The starting design is a nanobody modelled against a bacterial GIY-YIG domain-containing protein, with all three CDR loops at the interface. The structures and binding effects described here are inferred by computation, not observed in experiments.

Target: MGKTYFVYILASRKYGALYIGVTNDLVGRVYTHREELVRGQTSRYHIHSLVYFEVFEDIDEAILREKRLKKWRRAWKIELIEQGNPEWTDLYPELAAHW

Starting design: AVQLQASGGGFVQPGGSLRLSCAASGFIFRGSAMGWFRQAPGKEREFVSAIIVILNITYYADSVKGRFTISRDNSKNTVYLQMNSLRAEDTATYYCARGSFSGLFSFRGGGNVIVWGQGTQVTVSS

Co-folded model of the target and the binder:
């Protein structure tokens, strides 16, 4: 059975600080950010809201996408978020309830 | 109980269009990955399309890209498959399915689906 990979974007607030990551466990990884269980940029700047993610079958594709998104202009990242989530709603509660 | 009710199949000539519907109940629709699969007689069930409902992000098998469009209506807990430019090889029973995020793309290799809907027949013939 193949594994699933996620490239995700966290935000501190609408139009706030952004963090981009890749994981094989979206709900678990976002939980650690929300609880500030690991020291880093997200805990320092309270970057906890899950505002966007993409799903991949291939880890190499996911890693490549993450690297590309990290180099994108901020305006392009915002456009990407707003295509599906114009209000920057935190997606974590609904996903965690189903996961 | 979780239920998926697929409908909208029928007979159509090549080049025609159909719209399939999949009404969902018994779970939180917005937090779901939903998909369409199809199975022709004597063949294995194959992936057609999927949607991450909460973000409206869509995926397609190469064979249907540009011709089929998956969409959703959150108010009706319903996923649609708009099928345009139909070909004889699109003839199959079409199944709506709920997938887990951890296994979403394993569908394409015959992986597990959380819930299958009943099928609706699509027949493309001149």
């Amino acid at each position: 059975m193949g594994k699933t990979y996620f490239v995700y974007i966290l935000a501190s607030r609408k139009y706030g600080a952004l963090y981009i990551g890749v994981t094989n466990d979206l709900v678990g990884r976002v939980y650690t950010h929300r609880e500030e269980l690991v020291r880093g940029q997200t805990s320092r700047y309270h970057i906890h809201s899950l505002v966007y993610f993409e799903v991949f079958e291939d880890i190499d594709e996911a890693i490549l996408r993450e690297k590309r998104l990290k180099k994108w202009r901020r305006a392009w990242k915002i456009e990407l978020i707003e295509q599906g989530n114009p209000e920057w709603t935190d997606l974590y509660p609904e996903l965690a309830a189903h996961w | 109980a979780v239920q998926l009710q697929a409908s909208g199949g029928g007979f159509v000539q090549p080049g025609g269009s159909l719209r399939l519907s999949c009404a969902a109940s018994g779970f939180i629709f917005r937090g779901s990955a939903m998909g369409w699969f199809r199975q022709a007689p004597g063949k294995e069930r194959e992936f057609v399309s999927a949607i991450i409902v909460i973000l409206n992000i869509t995926y397609y098998a190469d064979s249907v890209k540009g011709r089929f469009t998956i969409s959703r209506d959150n108010s009706k807990n319903t996923v649609y498959l708009q099928m345009n430019s139909l070909r004889a090889e699109d003839t199959a029973t079409y199944y709506c399915a709920r997938g887990s995020f951890s296994g979403l793309f394993s569908f394409r290799g015959g992986g597990n689906v959380i819930v299958w809907g009943q099928g609706t027949q699509v027949t493309v013939s001149s």

Numbering is sequential along each chain, with no antibody scheme, and residues belong to the binder unless marked as the target's.

In CDR1, Phe27 and Ile28 lean on target His98, while Arg30 forms a salt bridge with target Glu94. CDR2 spreads Ile52, Ile54, Leu55 and Ile57 over a hydrophobic patch of target Tyr52, Phe53, Val55 and Leu91. In CDR3, Phe101 nestles among nonpolar side chains and Phe105 lies along the end of a target strand.

Problem: What does Phe105Tyr do in CDR3?

Solution: It is predicted to be deleterious. Phe105 rests against target Val55, Phe56 and Glu57, whereas the tyrosine candidate cannot be placed reliably. The added hydroxyl may be hard to accommodate there.

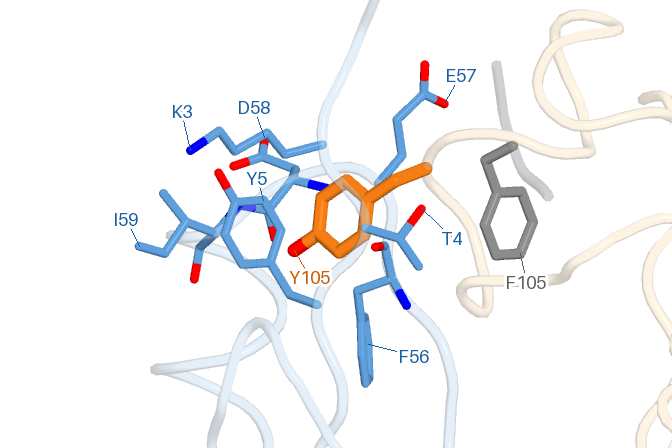
Phe105Tyr is overlaid on the earlier pose, with the old side chain gray, the new one orange, and target residues including Phe56 and Glu57 blue. These views use one predicted model apiece and draw its polar contacts as dashes; only those that persist from model to model count as bonds in the text.

Problem: How do Asn56Asp in CDR2 and Ser102Gly and Gly103Asp in CDR3 fare together?

Solution: The candidate ranks worse, and its pose is uncertain. Asn56 has no stable partner, Ser102 hydrogen-bonds through its backbone to target Thr4, and Gly103 grazes that threonine. Moving the glycine might alter the loop's shape.

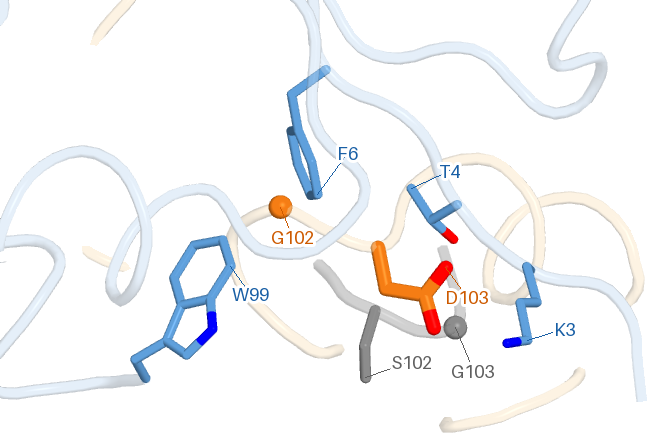
Ser102Gly and Gly103Asp are overlaid on the earlier pose near target Thr4 and Phe6.

Problem: What follows from Ile28Ala, Leu55Asn and Phe105Leu, one in each loop?

Solution: Predicted affinity is lower, with no dependable pose. Ile28 meets target His98, Leu55 covers target Tyr52, Phe53 and Leu91, and Phe105 lines the strand. Each mutation removes nonpolar surface, a plausible shared cost.

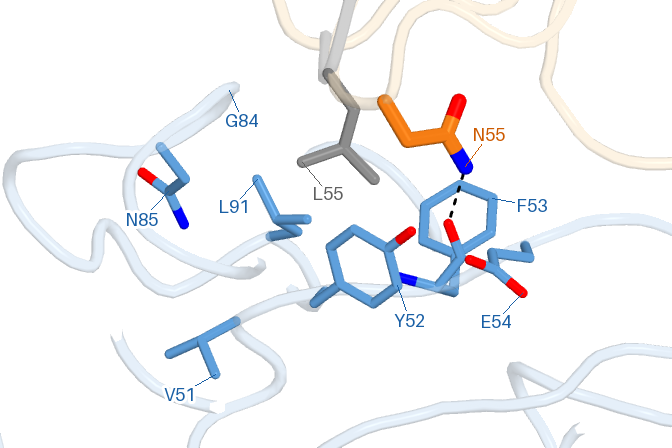
Leu55Asn appears with target Tyr52, Phe53 and Leu91.

Problem: Suppose Ile28Ala and Phe105Leu come with Gly31Phe and Phe101Tyr?

Solution: This combination is expected to reduce affinity. Gly31 in CDR1 skims target Glu94, Leu95 and His98, while Phe101 sits among target Phe6, Phe53, Leu95 and Trp99. The new contacts are unresolved, and no single mutation can be blamed.

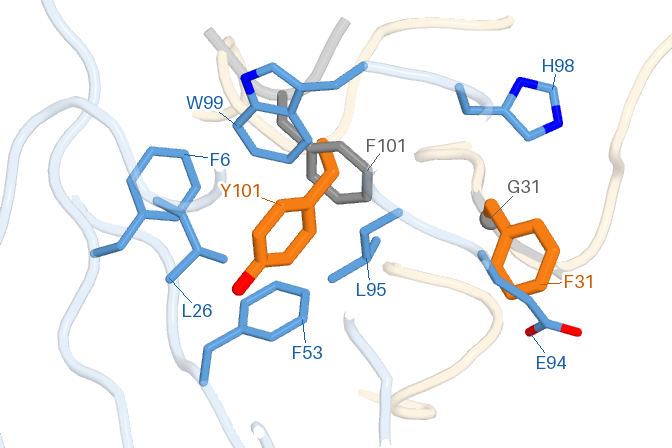
Phe101Tyr and Gly31Phe are overlaid on the earlier pose near target Phe6, Leu95 and His98.

Problem: What is the effect of Gly31Leu with Leu55Ile?

Solution: The pair ranks worse and has no clear placement. Leucine may crowd the close approach of Gly31 to the target, or isoleucine, branching nearer the backbone, may fit target Tyr52, Phe53 and Leu91 less well.

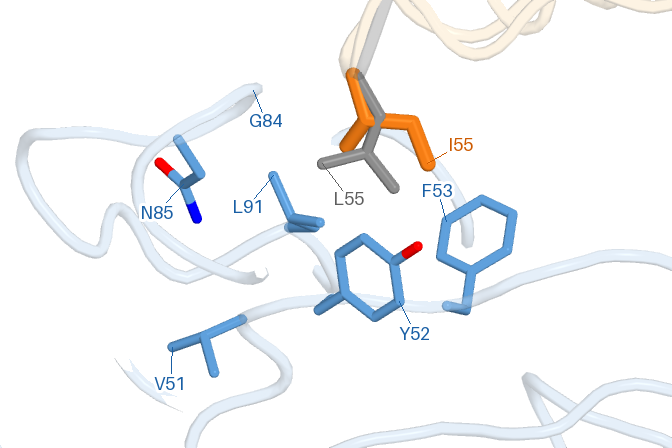
Leu55Ile is overlaid on the earlier pose beside target Tyr52, Phe53 and Leu91.

Problem: How about Ile52Arg and Ile57Leu in CDR2, with Leu104Gly in CDR3?

Solution: Together they are predicted to be deleterious. Ile52 covers target Phe53 and Val55, Ile57 meets target Tyr52, and Leu104 brushes target Thr4 and Val55. The new pose is unreliable, but burying arginine's charge on a hydrophobic patch could be costly.

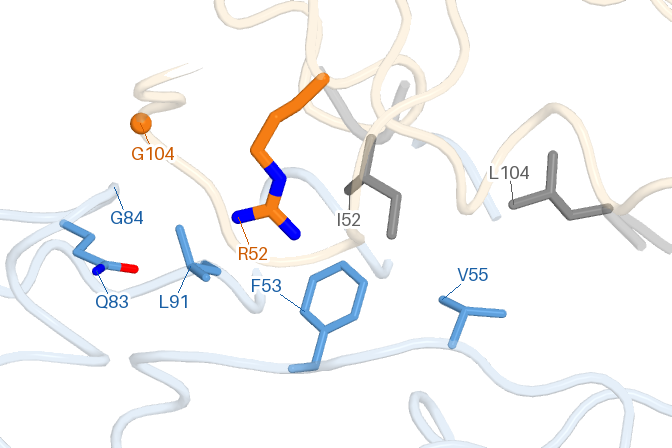
Ile52Arg and Leu104Gly appear with target Phe53, Val55 and Leu91.

Problem: What do Gly31Phe, Phe101Tyr and Phe105Leu do when Ile28 is retained?

Solution: Predicted affinity is lower than for the starting design, and the pose is unsettled. These mutations, facing target Leu95 and the strand around target Val55, are therefore unfavorable as a group even without Ile28Ala.

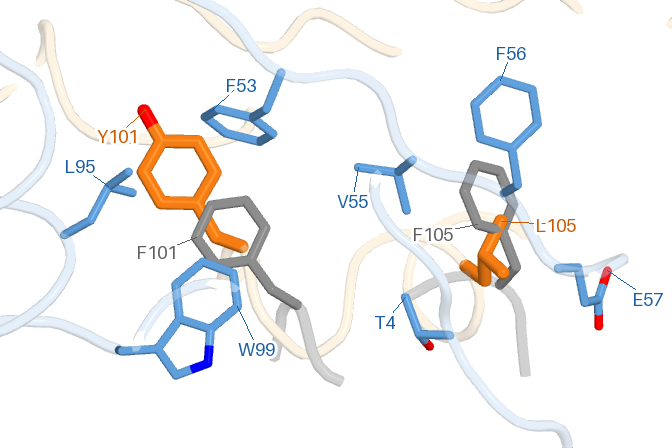
Phe101Tyr and Phe105Leu appear with target Phe53, Val55, Phe56 and Leu95.

Problem: How do Ile52Tyr and Phe105Trp compare with the working design?

Solution: They rank worse, leaving no trustworthy pose. Both original side chains touch target Val55, and larger aromatic replacements may not fit around it.

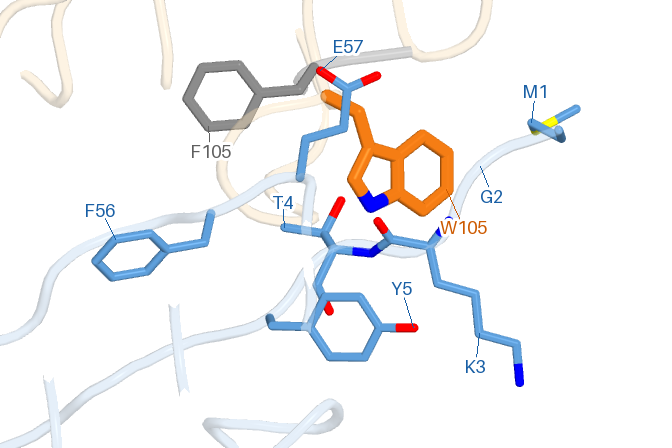
Phe105Trp is overlaid on the earlier pose near target Thr4, Phe56 and Glu57.

Problem: What does Phe101Tyr do alone?

Solution: It is predicted to be beneficial, and this candidate becomes the working design. Tyrosine keeps the ring's contacts with target Phe6, Phe53, Leu95 and Trp99, so contacts alone do not explain the gain. Its earlier companions apparently masked a useful mutation.

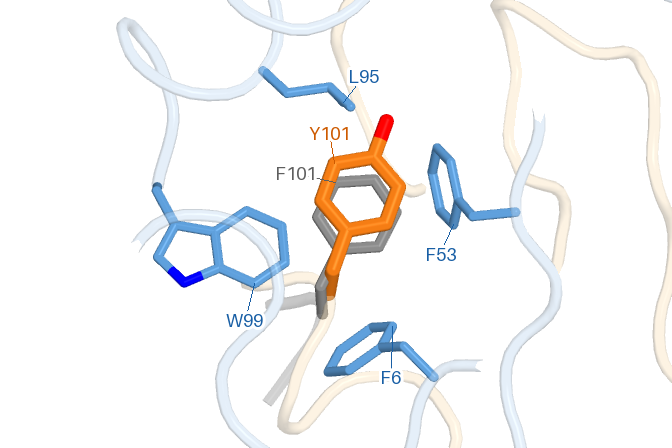
Phe101Tyr appears among target Phe6, Phe53, Leu95 and Trp99.

Problem: With Tyr101 in place, what comes of Ile28Asn, Ile57Val and Leu104Ile?

Solution: The candidate ranks better, and all three are carried forward. Residue 28 exchanges target His98 for a hydrogen bond to the backbone of target Glu94 and packing against target Trp99. Val57 loses target Tyr52, while Ile104 lightly touches target Thr4 and Val55.

The pose also shifts. Ile54 leaves target Glu94 for target Phe53 and Leu95, and Phe105 gains target Phe56. This hydrophobic packing may outweigh the hydrogen bonds lost from Tyr59 to target Val55 and from Arg98 to target His98.

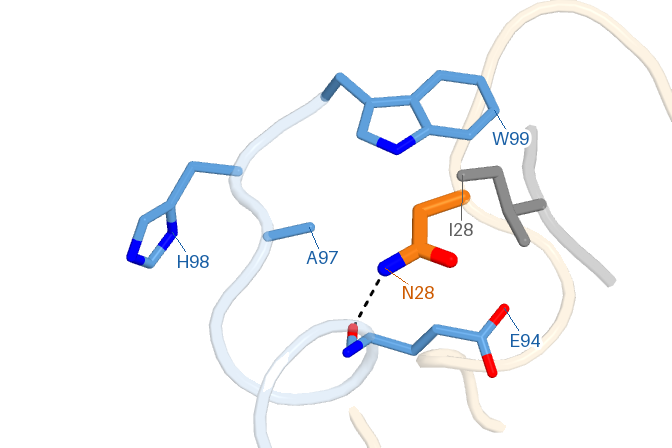
Ile28Asn appears with target Glu94, His98 and Trp99.

Problem: Where do Asn28Ala, Val57Ile, Tyr59Phe and Phe105Leu lead?

Solution: Predicted affinity is higher, making this the working design. Ala28 gives up the hydrogen bond and Leu105 loses target Phe56, but Ile57 reaches target Phe53, and Phe59 settles on target Val55 as Ile52 leaves it. Arg98 now meets target Trp99, and Tyr101 contacts target Val27 and hydrogen-bonds to its backbone. Better nonpolar coverage by CDR2 may contribute, though no mutation is isolated.

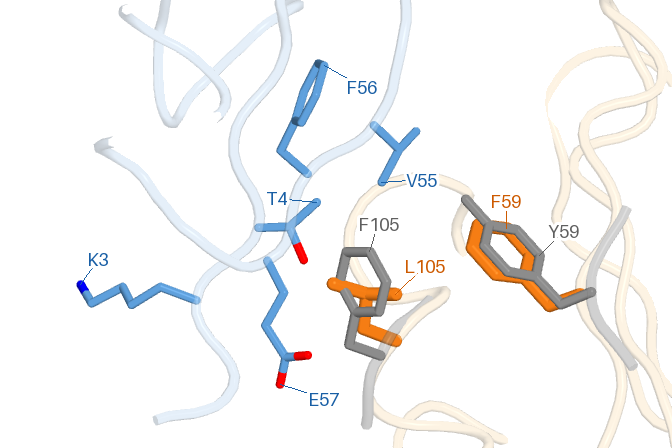
Phe105Leu and Tyr59Phe appear with target Thr4, Val55 and Glu57.

Problem: What happens when Ala28Asn restores the asparagine?

Solution: The candidate ranks far worse. Ala28 only brushes target Glu94, Ala97 and Trp99, and asparagine yields no reliable pose. Since Asn28 belongs to an earlier favorable combination, its effect may depend on the surrounding sequence; the contacts do not settle why.

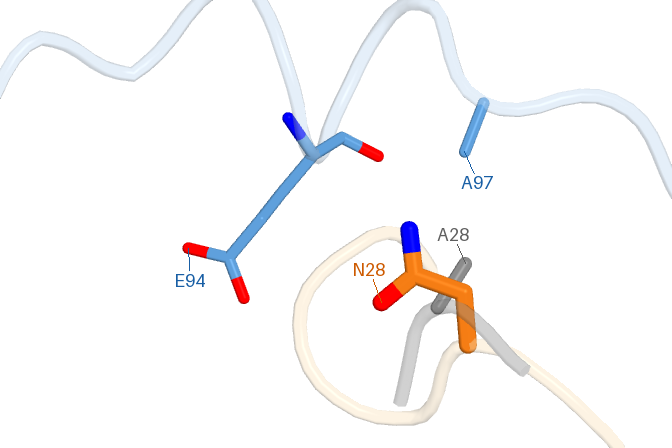
Ala28Asn is overlaid on the earlier pose near target Glu94 and Ala97.

Problem: What about Ser32Asp in CDR1, with Arg98Val, Gly99Met and Arg108Tyr in CDR3?

Solution: These are expected to reduce affinity greatly. The binder adopts a different pose, in which residues 32, 98 and 99 all lose touch with target Trp99. The salt bridge from Arg108 to target Glu57 disappears, and Tyr108 lies against target Glu87 instead. Either loss could matter.

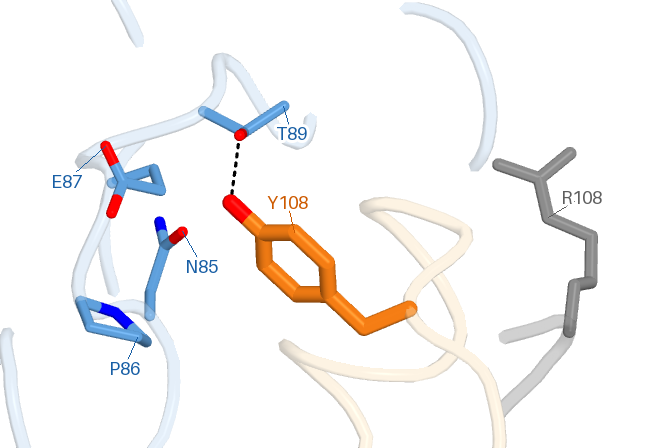
Arg108Tyr appears near target Glu87, with the old binder overlaid on the new pose.

Problem: How does Leu55Asn fare by itself?

Solution: It is predicted to be strongly deleterious. Leucine spans target Tyr52, Phe53, Gly84 and Leu91, whereas asparagine retains only target Phe53, adding a hydrogen bond to its backbone. Neither that bond nor a new contact between Ile57 and target Val55 seems to repay the lost hydrophobic burial.

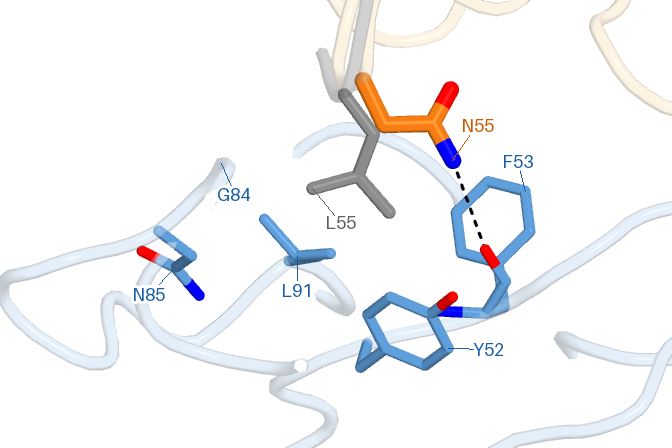
Leu55Asn appears beside target Tyr52, Phe53, Gly84 and Leu91.

Problem: What does Gly31Asn do in CDR1?

Solution: Predicted affinity is much lower, and the placement is uncertain. Gly31 lies just against target Glu94 and Leu95. Candidates with phenylalanine or leucine here also rank worse, suggesting a need for glycine's small size or backbone freedom.

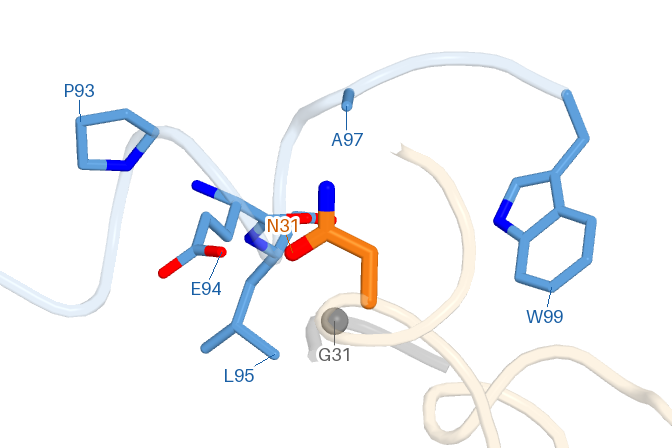
Gly31Asn is overlaid on the earlier pose near target Glu94 and Leu95.

Problem: What results from Leu105Phe with Ser106Asp in CDR3?

Solution: The pair is expected to enhance affinity and is kept. Phe105 regains target Phe56 while holding target Thr4, Val55 and Glu57. Asp106 grazes target Met1 and Gly2, where serine has no lasting contact. Ile52 recovers target Val55, although Tyr101 loses its hydrogen bond to target Val27. The flat ring plausibly covers the strand better than leucine, but Asp106 may also contribute.

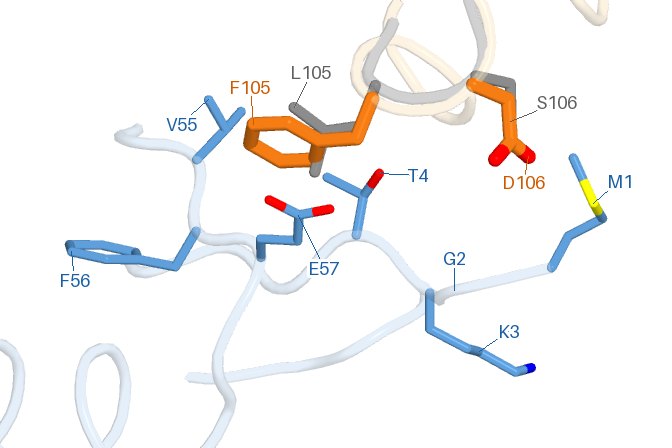
Leu105Phe and Ser106Asp appear with target Met1, Gly2, Val55 and Phe56.

This working design is the best overall and ranks far better than the start, differing from it by Ile28Ala, Tyr59Phe, Phe101Tyr and Ser106Asp.

Final design: AVQLQASGGGFVQPGGSLRLSCAASGFAFRGSAMGWFRQAPGKEREFVSAIIVILNITFYADSVKGRFTISRDNSKNTVYLQMNSLRAEDTATYYCARGSYSGIFDFRGGGNVIVWGQGTQVTVSS

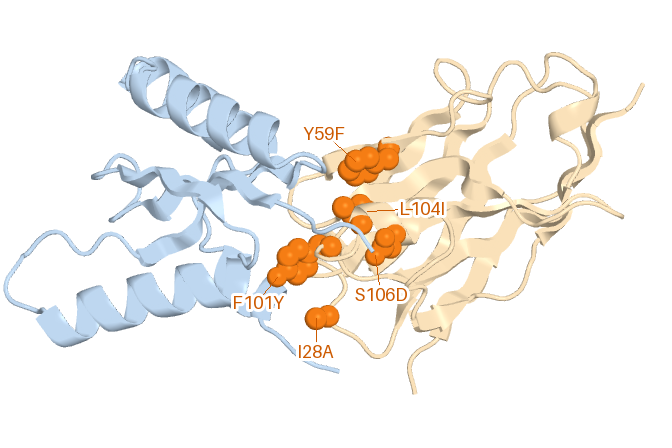
The final complex shows the target in pale blue and the binder in pale orange, with side chains that differ from the start as orange spheres.

For this target, the predictions favor a hydrophobic CDR2, with Ile52, Ile54, Leu55, Ile57 and Phe59 covering the patch around target Phe53, Val55 and Leu91. In CDR3 they favor Tyr101 against target Phe6, Leu26 and Leu95, and Phe105 along target Val55 to Glu57. Around this core, the best model has salt bridges from Arg30 to target Glu94 and from Arg108 to target Glu57, a backbone hydrogen bond from Ser102 to target Thr4, and Val2 and Arg98 against target Trp99.

The predictions also favor keeping Ala28 and Gly31 small. They argue most directly against asparagine at 28, 31 or 55 in this setting, and against tyrosine at 105. Charge or extra bulk at 52 and tryptophan at 105 look unfavorable too, although that evidence comes only from combined mutations.